A methionine, lying among the tyrosines and charged side chains of a mostly helical surface, marks this site on rubrerythrin from Psychrobacillus. The binder is an antibody Fv. Every structure here is predicted, and every binding outcome is inferred from those predictions, with nothing measured.

Target: MFNDQLRQAILNEYHDYHFYRSMYKLTDDPYWQGFIEHIYEDEKSHYEMFQQLYYMLTGTFVQNFPEPTLCTDMKECLKNAIRDELEAAELYKEMLLQIPIQQAYAPLFVAMHDETEHAIRLTTLLHLL

Starting design: VH: QVQLQESGPGLVKPSETLSLTCTVSGFSITSYKLHWVRQAPGKGLEWLGVIDPYGVIIYNTPFTSRLTISVDTSKNQFSLKLSSVTAADTAVYYCARQDRSSMEHWGQGTLVTVSS VL: EIVLTQSPDFQSVTPKEKVTITCRASQSGDLLIHWYQQKPDQSPKLLIKHDKTLISGIPSRFSGSGSGTDFTLTINSLEAEDAATYYCQQNEFMSVTFGQGTKLEIK

Computed backbone of the complex, before any changes:
């Protein structure tokens, strides 16, 4: 139950890291670049924290990731990403309320808060289009 | 002003443990990813490992059995221990702070020589 | 593991000439390459992040480009102070790798 949700979170963070790196490459504006870099470095950190947590719970790391969907149209990417970040924050809140060990608290709290911040950053960028 | 400075013994005997400390100032050690990188004389840069603000540590694969990275938040320091050293571990050792995705701030480096 | 192979290993160059250094990645994808300069007896210094983004304070004669597996650092009008070793770098998940380095010397 929790371990399956954590596995899915790891797959999602891996995907989102590559998705936001591709979004970074669609712009030369330093303001946009700074916001997007902040987001994908957070996704990388979430992936790393969740993999260590998954290893603690299961004795193994999640492997074999699907090819990520990359961003090709900035406006559509922003609209979809805002929705997906908000949904991720809701999922991480649900997981946080059902943690099986105390070591899961910090990774999930951090990721939940960051996903909300990401939605704010992406909304700001969408407004600037 | 952001500063990092490596310190430790310049000479270590073979088979012993190399121990280095990076002291930082101008930022909180718990706010950034911090790296150890080394450079053997006349050679290129070799990444050793990283610690993040949440305590996640990642080691470069060849070093996983010998390398320990740790942090002391009360002293604003993070440390490297490399066990069972040989002459191949002779290098300049750098600590570096990652700013988002790249290493923008580096210590000046400290030479460690492994010799009998 | 992603291996970065730089070319050339060494180049003797004349001031005011254009110099190009290449970095080839063993895998393609969404790689973002950073470039560092290291002068003798000094720490590495970040020049360019994310393939082409010039760091504040770095002279505009430096530029970067590339995508996929092939990346370049260009010095458009070489100055004597640019004599150094240059490294490309990537930091994909759970891995940081550097190229082997390219040493530039002034004729």
């Amino acid at each position: 139950m929790f371990n399956d949700q954590l596995r899915q979170a790891i797959l999602n963070e891996y995907h989102d890291y590559h998705f936001y790196r591709s979004m970074y490459k669609l712009t030369d504006d330093p303001y946009w670049q700074g916001f997007i870099e902040h987001i994908y470095e957070d996704e990388k950190s979430h992936y790393e924290m969740f993999q260590q947590l998954y290893y603690m719970l299961t004795g193994t790391f999640v492997q074999n990731f699907p090819e990520p969907t990359l961003c090709t149209d900035m406006k559509e990417c922003l609209k979809n990403a805002i929705r997906d970040e908000l949904e991720a924050a809701e999922l991480y809140k649900e997981m946080l309320l059902q943690i099986p060990i105390q070591q899961a608290y910090a990774p999930l709290f951090v990721a939940m808060h960051d996903e909300t911040e990401h939605a704010i950053r992406l909304t700001t960028l969408l407004h600037l289009l | 002003q952001v500063q990092l400075q490596e310190s430790g013994p310049g000479l270590v005997k073979p088979s012993e443990t190399l121990s280095l400390t990076c002291t930082v100032s101008g930022f909180s050690i718990t706010s950034y990813k911090l790296h150890w990188v080394r450079q053997a004389p006349g050679k290129g840069l070799e990444w050793l490992g990283v610690i993040d603000p949440y305590g996640v540590i990642i080691y470069n694969t060849p070093f996983t059995s010998r390398l320990t990275i740790s942090v002391d938040t009360s002293k604003n320091q993070f440390s490297l221990k490399l066990s069972s050293v040989t002459a191949a571990d002779t290098a300049v050792y750098y600590c570096a702070r990652q700013d988002r995705s790249s290493m923008e701030h580096w210590g000046q480096g400290t030479l460690v020589t492994v010799s009998s | 593991e992603i291996v970065l192979t730089q070319s050339p290993d060494f180049q003797s160059v004349t001031p005011k000439e254009k110099v190009t250094i290449t970095c080839r990645a063993s895998q393609s994808g969404d790689l973002l390459i950073h470039w560092y300069q290291q002068k003798p007896d000094q720490s590495p210094k970040l020049l360019i992040k994310h393939d082409k983004t010039l760091i504040s304070g770095i002279p505009s004669r430096f530029s970067g480009s590339g995508s996929g597996t092939d990346f370049t650092l260009t010095i458009n009008s070489l100055e004597a102070e640019d004599a150094a070793t240059y490294y490309c770098q990537q930091n994909e998940f759970m891995s940081v790798t550097f190229g082997q380095g390219t040493k530039l010397e002034i004729k």

Binder residues carry H: for the heavy chain or L: for the light, and target residues have no prefix. Numbering runs sequentially along each chain and follows no antibody scheme. Each round is compared with the working design, the best so far, which is initially the starting design.

Round 1 tests H:R100P+L:K49E. In CDR-H3, H:R100 lies against E37 and H38, hydrogen-bonds to the H38 backbone and forms a salt bridge with D42, while the framework residue L:K49 pairs with E37. Given these mutations, the variant is expected to roughly equal the working design in binding, and it is not adopted. The proline touches only E37, the new glutamate puts a like charge near that residue, and H:V56 leaves Q52. The lost salt bridges apparently contribute little overall.

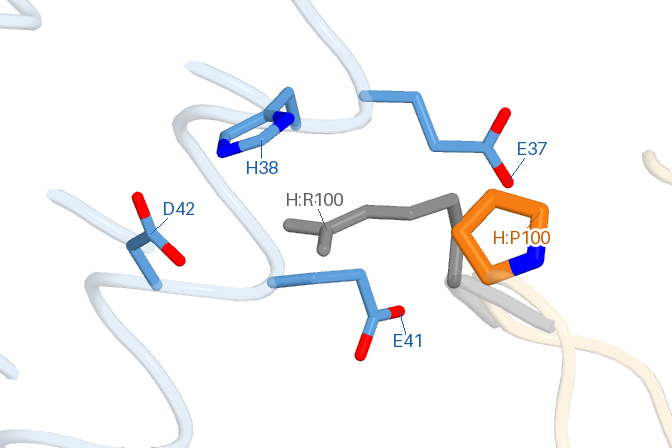
H:R100P near E37, H38, E41 and D42, with the old side chain gray, the new one orange and target residues blue. In every panel, a dashed line is a polar contact in that particular model; the discussion ignores those that don't recur across predictions.

Round 2 tries H:R100Y+H:S101H. Next to the arginine and its contacts with E37, H38 and D42, H:S101 hydrogen-bonds to E37 through both backbone and side chain and rests against E41. With this pair, the binder is predicted to hold the target far less firmly. Neither new residue can be placed reliably, so contacts cannot explain the result. Adjacent rings may be too bulky for this loop.

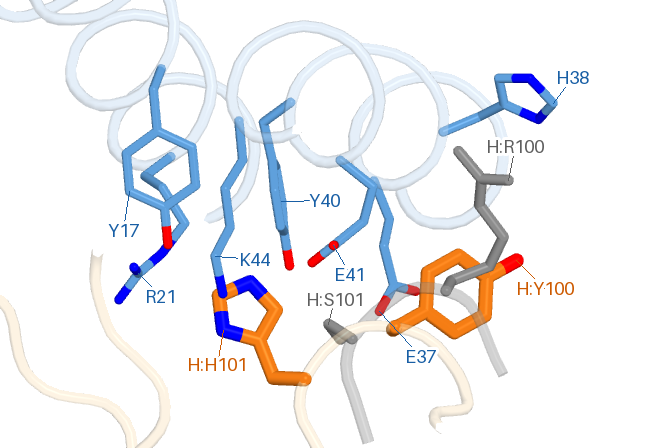
H:R100Y+H:S101H, with target residues including E37, H38, Y40 and E41.

Round 3 makes the single mutation H:V56N in CDR-H2, where the valine sits against M49 and Q52. For this binder, the change is computed to hinder binding. Asparagine only grazes those residues. A polar amide is probably a poor substitute for a compact hydrophobic group beside the methionine.

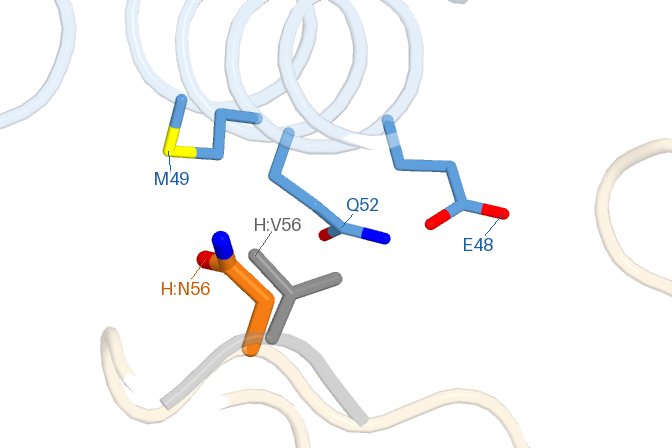
H:V56N beside E48, M49 and Q52.

Round 4 combines H:V56D+L:H50K. The valine covers M49 and Q52, while L:H50 in CDR-L2 hydrogen-bonds to Y24 and Y40 and leans on Y24 and E37. Should the binder carry both, its predicted affinity falls sharply. Aspartate keeps Q52 but loses M49. Lysine keeps Y24 and gains a salt bridge with E37, but gives up Y40. Either loss could be responsible, and the new charge pair does not appear to compensate.

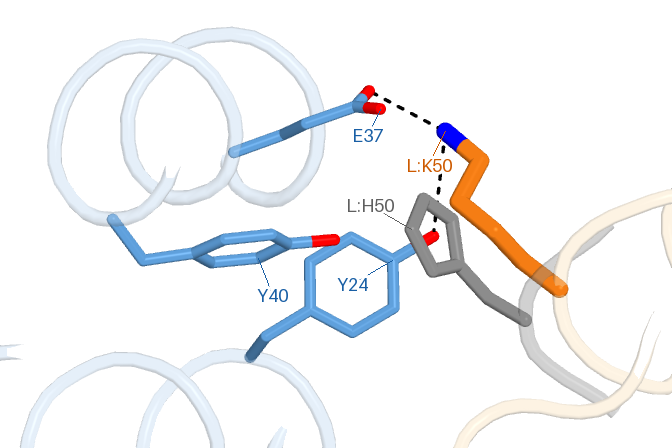
L:H50K among Y24, E37 and Y40.

Round 5 introduces H:Y54M+H:S101N, replacing the CDR-H2 tyrosine that contacts M49 and V110 and the serine bonded to E37. This variant is modelled as much the weaker binder. Methionine retains the tyrosine's partners, but asparagine bonds to E41 in place of E37, and L:H50 loses its bond to Y40. New contacts from L:N91 to K44 and L:E92 to Y17 also appear. Disturbed hydrogen bonding around E37 and Y40 is a plausible cause, though losing the ring may matter too.

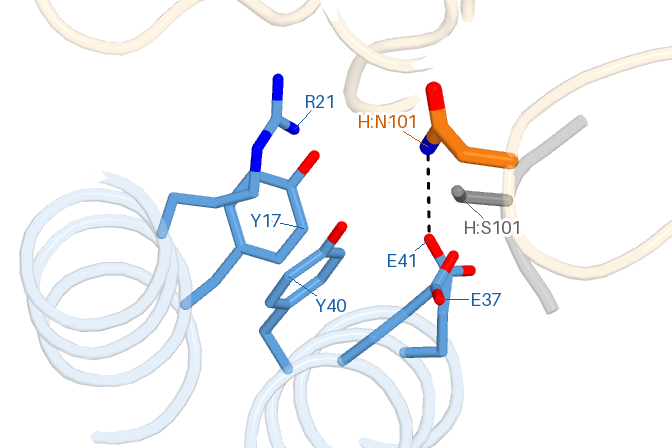
H:S101N with Y17, R21, E37, Y40 and E41.

Round 6 puts H:Y54W+H:S101E at the same positions, which face M49 and V110, and E37 and E41, respectively. The variant is expected to bind about as well as the working design, which stays. Tryptophan touches only M49. Glutamate sits close to the like-charged E41 but hydrogen-bonds to Y17 and forms a salt bridge with R21. Elsewhere, H:V56 leaves M49, H:I58 leaves E48 and H:R100 no longer rests on H38. The gains and losses of this rearranged interface seem to cancel.

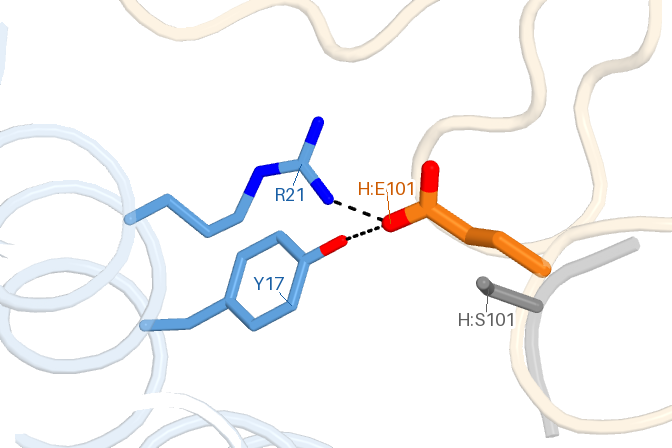
H:S101E near Y17 and R21, with the old binder superimposed on the new pose.

Round 7 tests L:T53Y+L:E92L. The CDR-L2 threonine only brushes Y24 and Q33, and the CDR-L3 glutamate has similarly faint contact with Y17, H18 and K44. With both mutations, the binder is predicted to hold the target about as firmly, and neither is kept. Tyrosine meets Y24 and Q33 and bonds to D28, while leucine settles against Y17. K25 gains a salt bridge with L:D30 but loses its bond to the L:L31 backbone. The added contacts bring no evident net benefit.

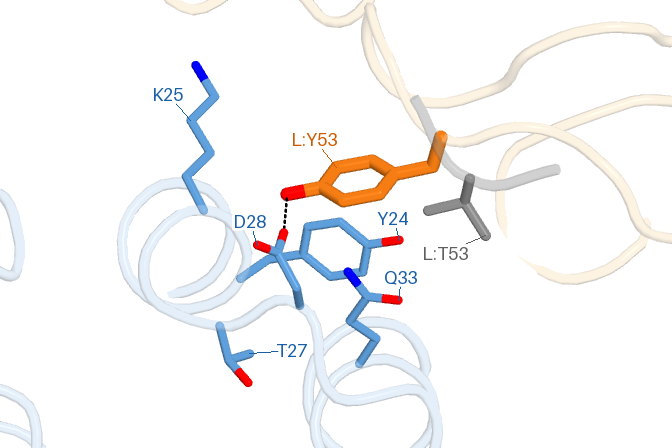
L:T53Y with Y24, K25, T27, D28 and Q33.

Round 8 tries H:Y54F+H:V56I, at the residues that share M49 and reach V110 and Q52, respectively. Together, these conservative mutations are computed to hinder binding. Both new side chains keep the same partners, so the contacts do not explain the drop. The missing hydroxyl or the extra carbon could be upsetting a close fit.

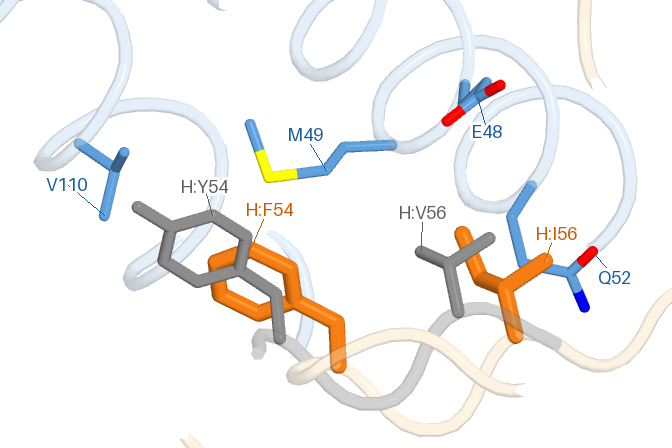
H:Y54F+H:V56I beside E48, M49, Q52 and V110.

Round 9 makes L:L31E in CDR-L1, where the leucine hydrogen-bonds to K25 through its backbone. Should the binder carry it, predicted affinity holds about steady, so the leucine remains. The backbone bond survives, and L:N91 gains a hydrogen bond to K44. No salt bridge forms with K25, which suggests that this position works mainly through its backbone.

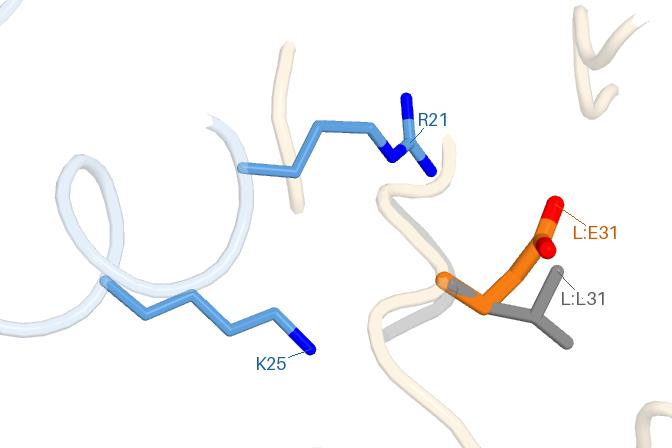
L:L31E near R21 and K25.

Round 10 combines H:K33R+L:M94E. In CDR-H1, H:K33 bonds to S45 and pairs with E48 while lying near the positive K44. In CDR-L3, L:M94 rests on Y47. The variant is modelled as the stronger binder and becomes the working design. Arginine keeps the S45 and E48 interactions and now lies along K44, whereas the glutamate finds no steady partner. H:V56 loses Q52, and L:N91 loses its backbone bond to K44. Arginine's longer reach and broad charged tip may suit this spot, but neither mutation is tested alone.

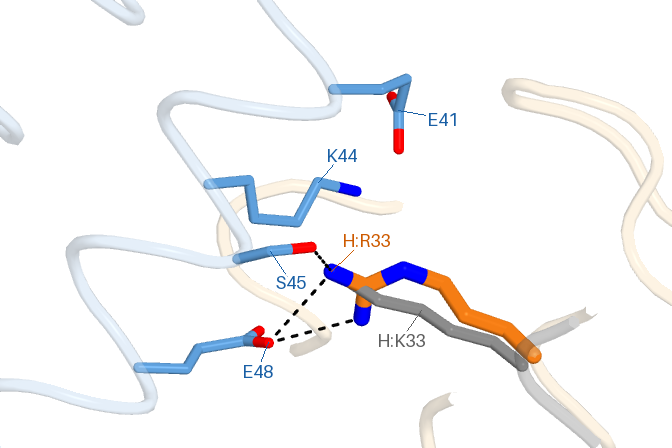
H:K33R among E41, K44, S45 and E48.

Round 11 introduces H:R100Y+L:F93D. The arginine touches E37 and bonds to H38, and L:F93 in CDR-L3 nestles among Y14, Y17, H18, K44 and Y47. Given this pair, the variant is expected to fall far short of the working design in binding. Tyrosine contacts E37 and E41, and H:S101 loses a bond to E41. Aspartate makes only a backbone bond to K44. Although H:V56, L:N91 and L:E92 pick up contacts, trading a hydrophobic group for a charge at the tyrosine cluster is probably costly. H:R100Y, also present in round 2, may share the blame.

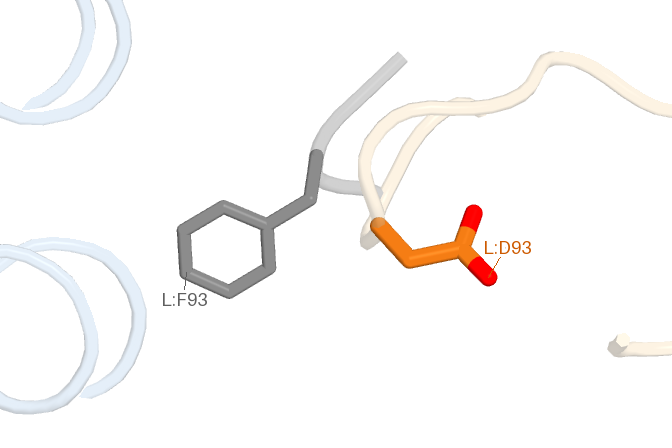
L:F93D with the old binder superimposed on the new pose, and no target residue near enough to draw.

Round 12 tests H:V56P+L:E94T. The valine now lies against E48 and M49, and the glutamate has no lasting contact. With these mutations, the binder is predicted to hold the target much less firmly. Proline touches E48 and Q52 but misses M49, and threonine also lacks a steady partner. Lost methionine contact or a loop strained by proline is a likely cause, although removing the charge of L:E94 could contribute.

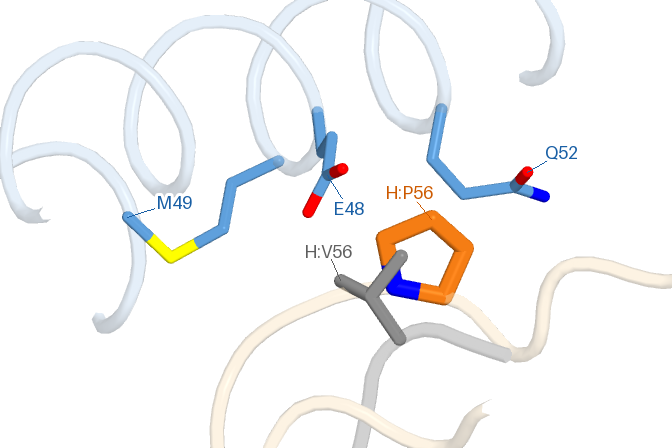
H:V56P beside E48, M49 and Q52.

Round 13 makes L:F93I alone, replacing the ring that meets Y14, Y17, H18, K44 and Y47. For this binder, the mutation is computed to help binding, and it joins the working design. Isoleucine keeps all of those partners except H18. L:D30 gains contact with S22, and L:N91 makes a backbone bond to R21. The tyrosine cluster apparently does not require an aromatic partner, and a smaller hydrophobic group may let the neighboring loops settle closer.

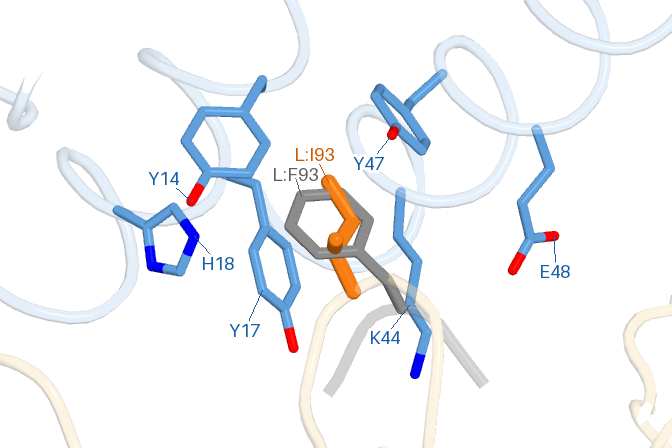
L:F93I among Y14, Y17, H18, K44, Y47 and E48.

Round 14 tries H:D52N+L:E92G. In CDR-H2, H:D52 sits close to the negative E48, while L:E92 bonds to K44 through its backbone. Should the binder carry both, its predicted affinity rises, so both go forward. Asparagine hydrogen-bonds to E48, and glycine preserves the backbone bond. L:N91 gains bonds to Y17 and K44 as L:I93 leaves K44. Turning a repulsion into a hydrogen bond is a plausible explanation, but glycine's flexibility may also help CDR-L3, and the effects cannot be separated.

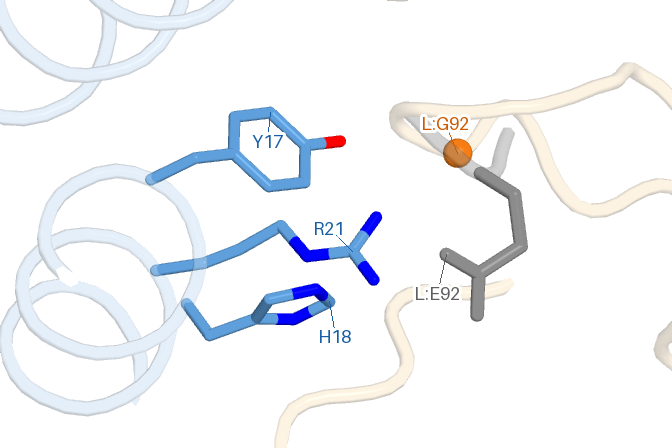
L:E92G near Y17, H18 and R21.

Round 15 combines H:S101K+L:L32W. The serine now hydrogen-bonds to E37, Y40 and E41, and L:L32 in CDR-L1 fits among R21, Y24, K25 and Y40. This variant is modelled as the weaker binder. Lysine forms a salt bridge with E37 but lacks the serine's hydrogen bonds, and H:Q98 loses E41. Tryptophan keeps the leucine's partners, yet L:D30 loses S22 and L:L31 loses K25. Either larger side chain may be displacing its neighbors.

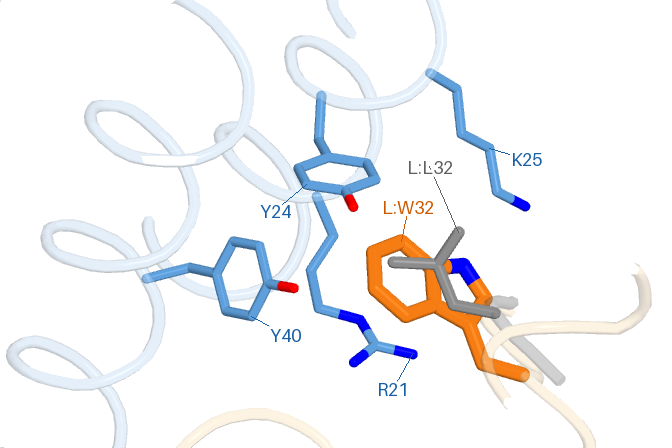
L:L32W among R21, Y24, K25 and Y40.

Round 16 introduces H:V56N+L:H50W. The valine contacts E48, M49 and Q52, and the histidine bonds to Y24, E37 and Y40. Given these mutations, the variant is expected to fall short of the working design in binding. Asparagine loses Q52, and tryptophan lies against Y24 and E37 but hydrogen-bonds only to Y40. H:R100 gains a salt bridge with E37, while H:Q98 loses E41. Since H:V56N is unfavorable alone in round 3, the tryptophan's share is uncertain.

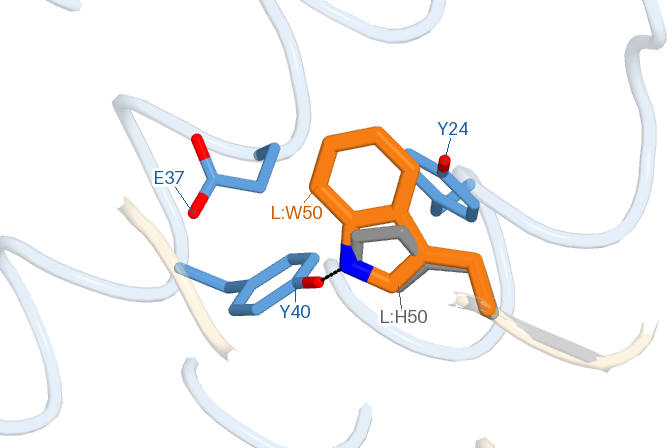
L:H50W with Y24, E37 and Y40.

Round 17 tests H:V56I+H:S101Y, changing the valine against E48, M49 and Q52 and the serine bonded to E37, Y40 and E41. With this pair, the binder is predicted to hold the target less firmly. Isoleucine retains the valine's partners, but tyrosine merely rests against E37, and H:Q98 again loses E41. The broken polar network is a likely reason, although isoleucine also figures in the decline of round 8.

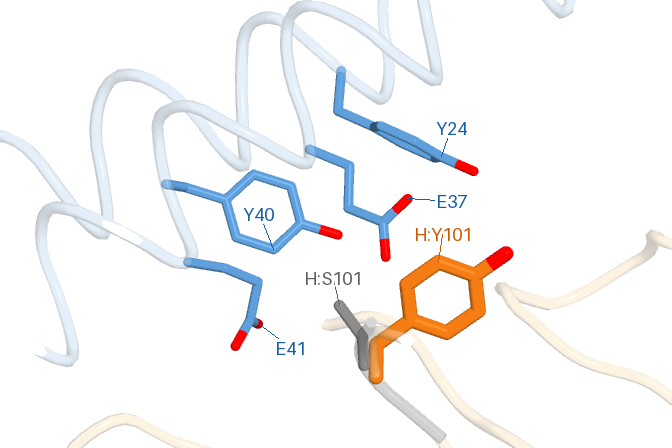
H:S101Y near Y24, E37, Y40 and E41.

The best design overall is the working design from round 14, carrying H:K33R+H:D52N+L:E92G+L:F93I+L:M94E. It is predicted to bind far better than the start, and its interface is modelled with confidence.

Final design: VH: QVQLQESGPGLVKPSETLSLTCTVSGFSITSYRLHWVRQAPGKGLEWLGVINPYGVIIYNTPFTSRLTISVDTSKNQFSLKLSSVTAADTAVYYCARQDRSSMEHWGQGTLVTVSS VL: EIVLTQSPDFQSVTPKEKVTITCRASQSGDLLIHWYQQKPDQSPKLLIKHDKTLISGIPSRFSGSGSGTDFTLTINSLEAEDAATYYCQQNGIESVTFGQGTKLEIK

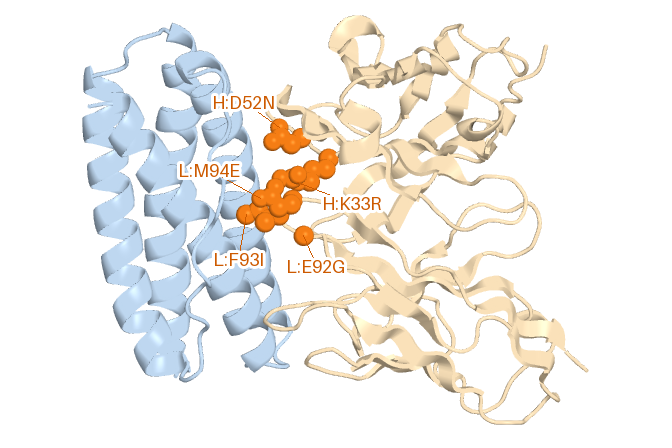
The whole final complex, with the target pale blue, the binder pale orange and side chains that differ from the start as orange spheres.

The predictions favor a binder that fits hydrophobic groups to both the methionine and the tyrosine cluster. At M49, that means H:Y54, which also reaches V110, and the compact H:V56. Every variant replacing this valine fares worse, though only asparagine is tested alone. Against Y14, Y17 and Y47, the branched L:I93 is preferred to phenylalanine.

The target's glutamates appear to want well-placed hydrogen-bond donors. H:R33 pairs with E41 and E48, and the neutral H:N52 bonds to E48, although their gains are shared with L:E94 and L:G92, which in the final model bond to Y47 and K44, respectively. The small hydroxyl of H:S101 and the ring of L:H50 engage E37 and Y40, with H:Q98 supporting at E41. Further along, L:L32 fits against Y24 and Y40, while L:D30, L:D51 and L:K52 offer opposite charges to R21, K25 and D28.

The predictions argue against polar residues or proline at H:56, an acid at L:93 or facing E48, and tyrosine at H:100, though most of this evidence comes from paired mutations. Larger residues at H:101 are also disfavored, except for a glutamate variant that finds other partners and breaks even. On this target, close fit and intact hydrogen bonding appear to be worth more than added bulk or an extra salt bridge.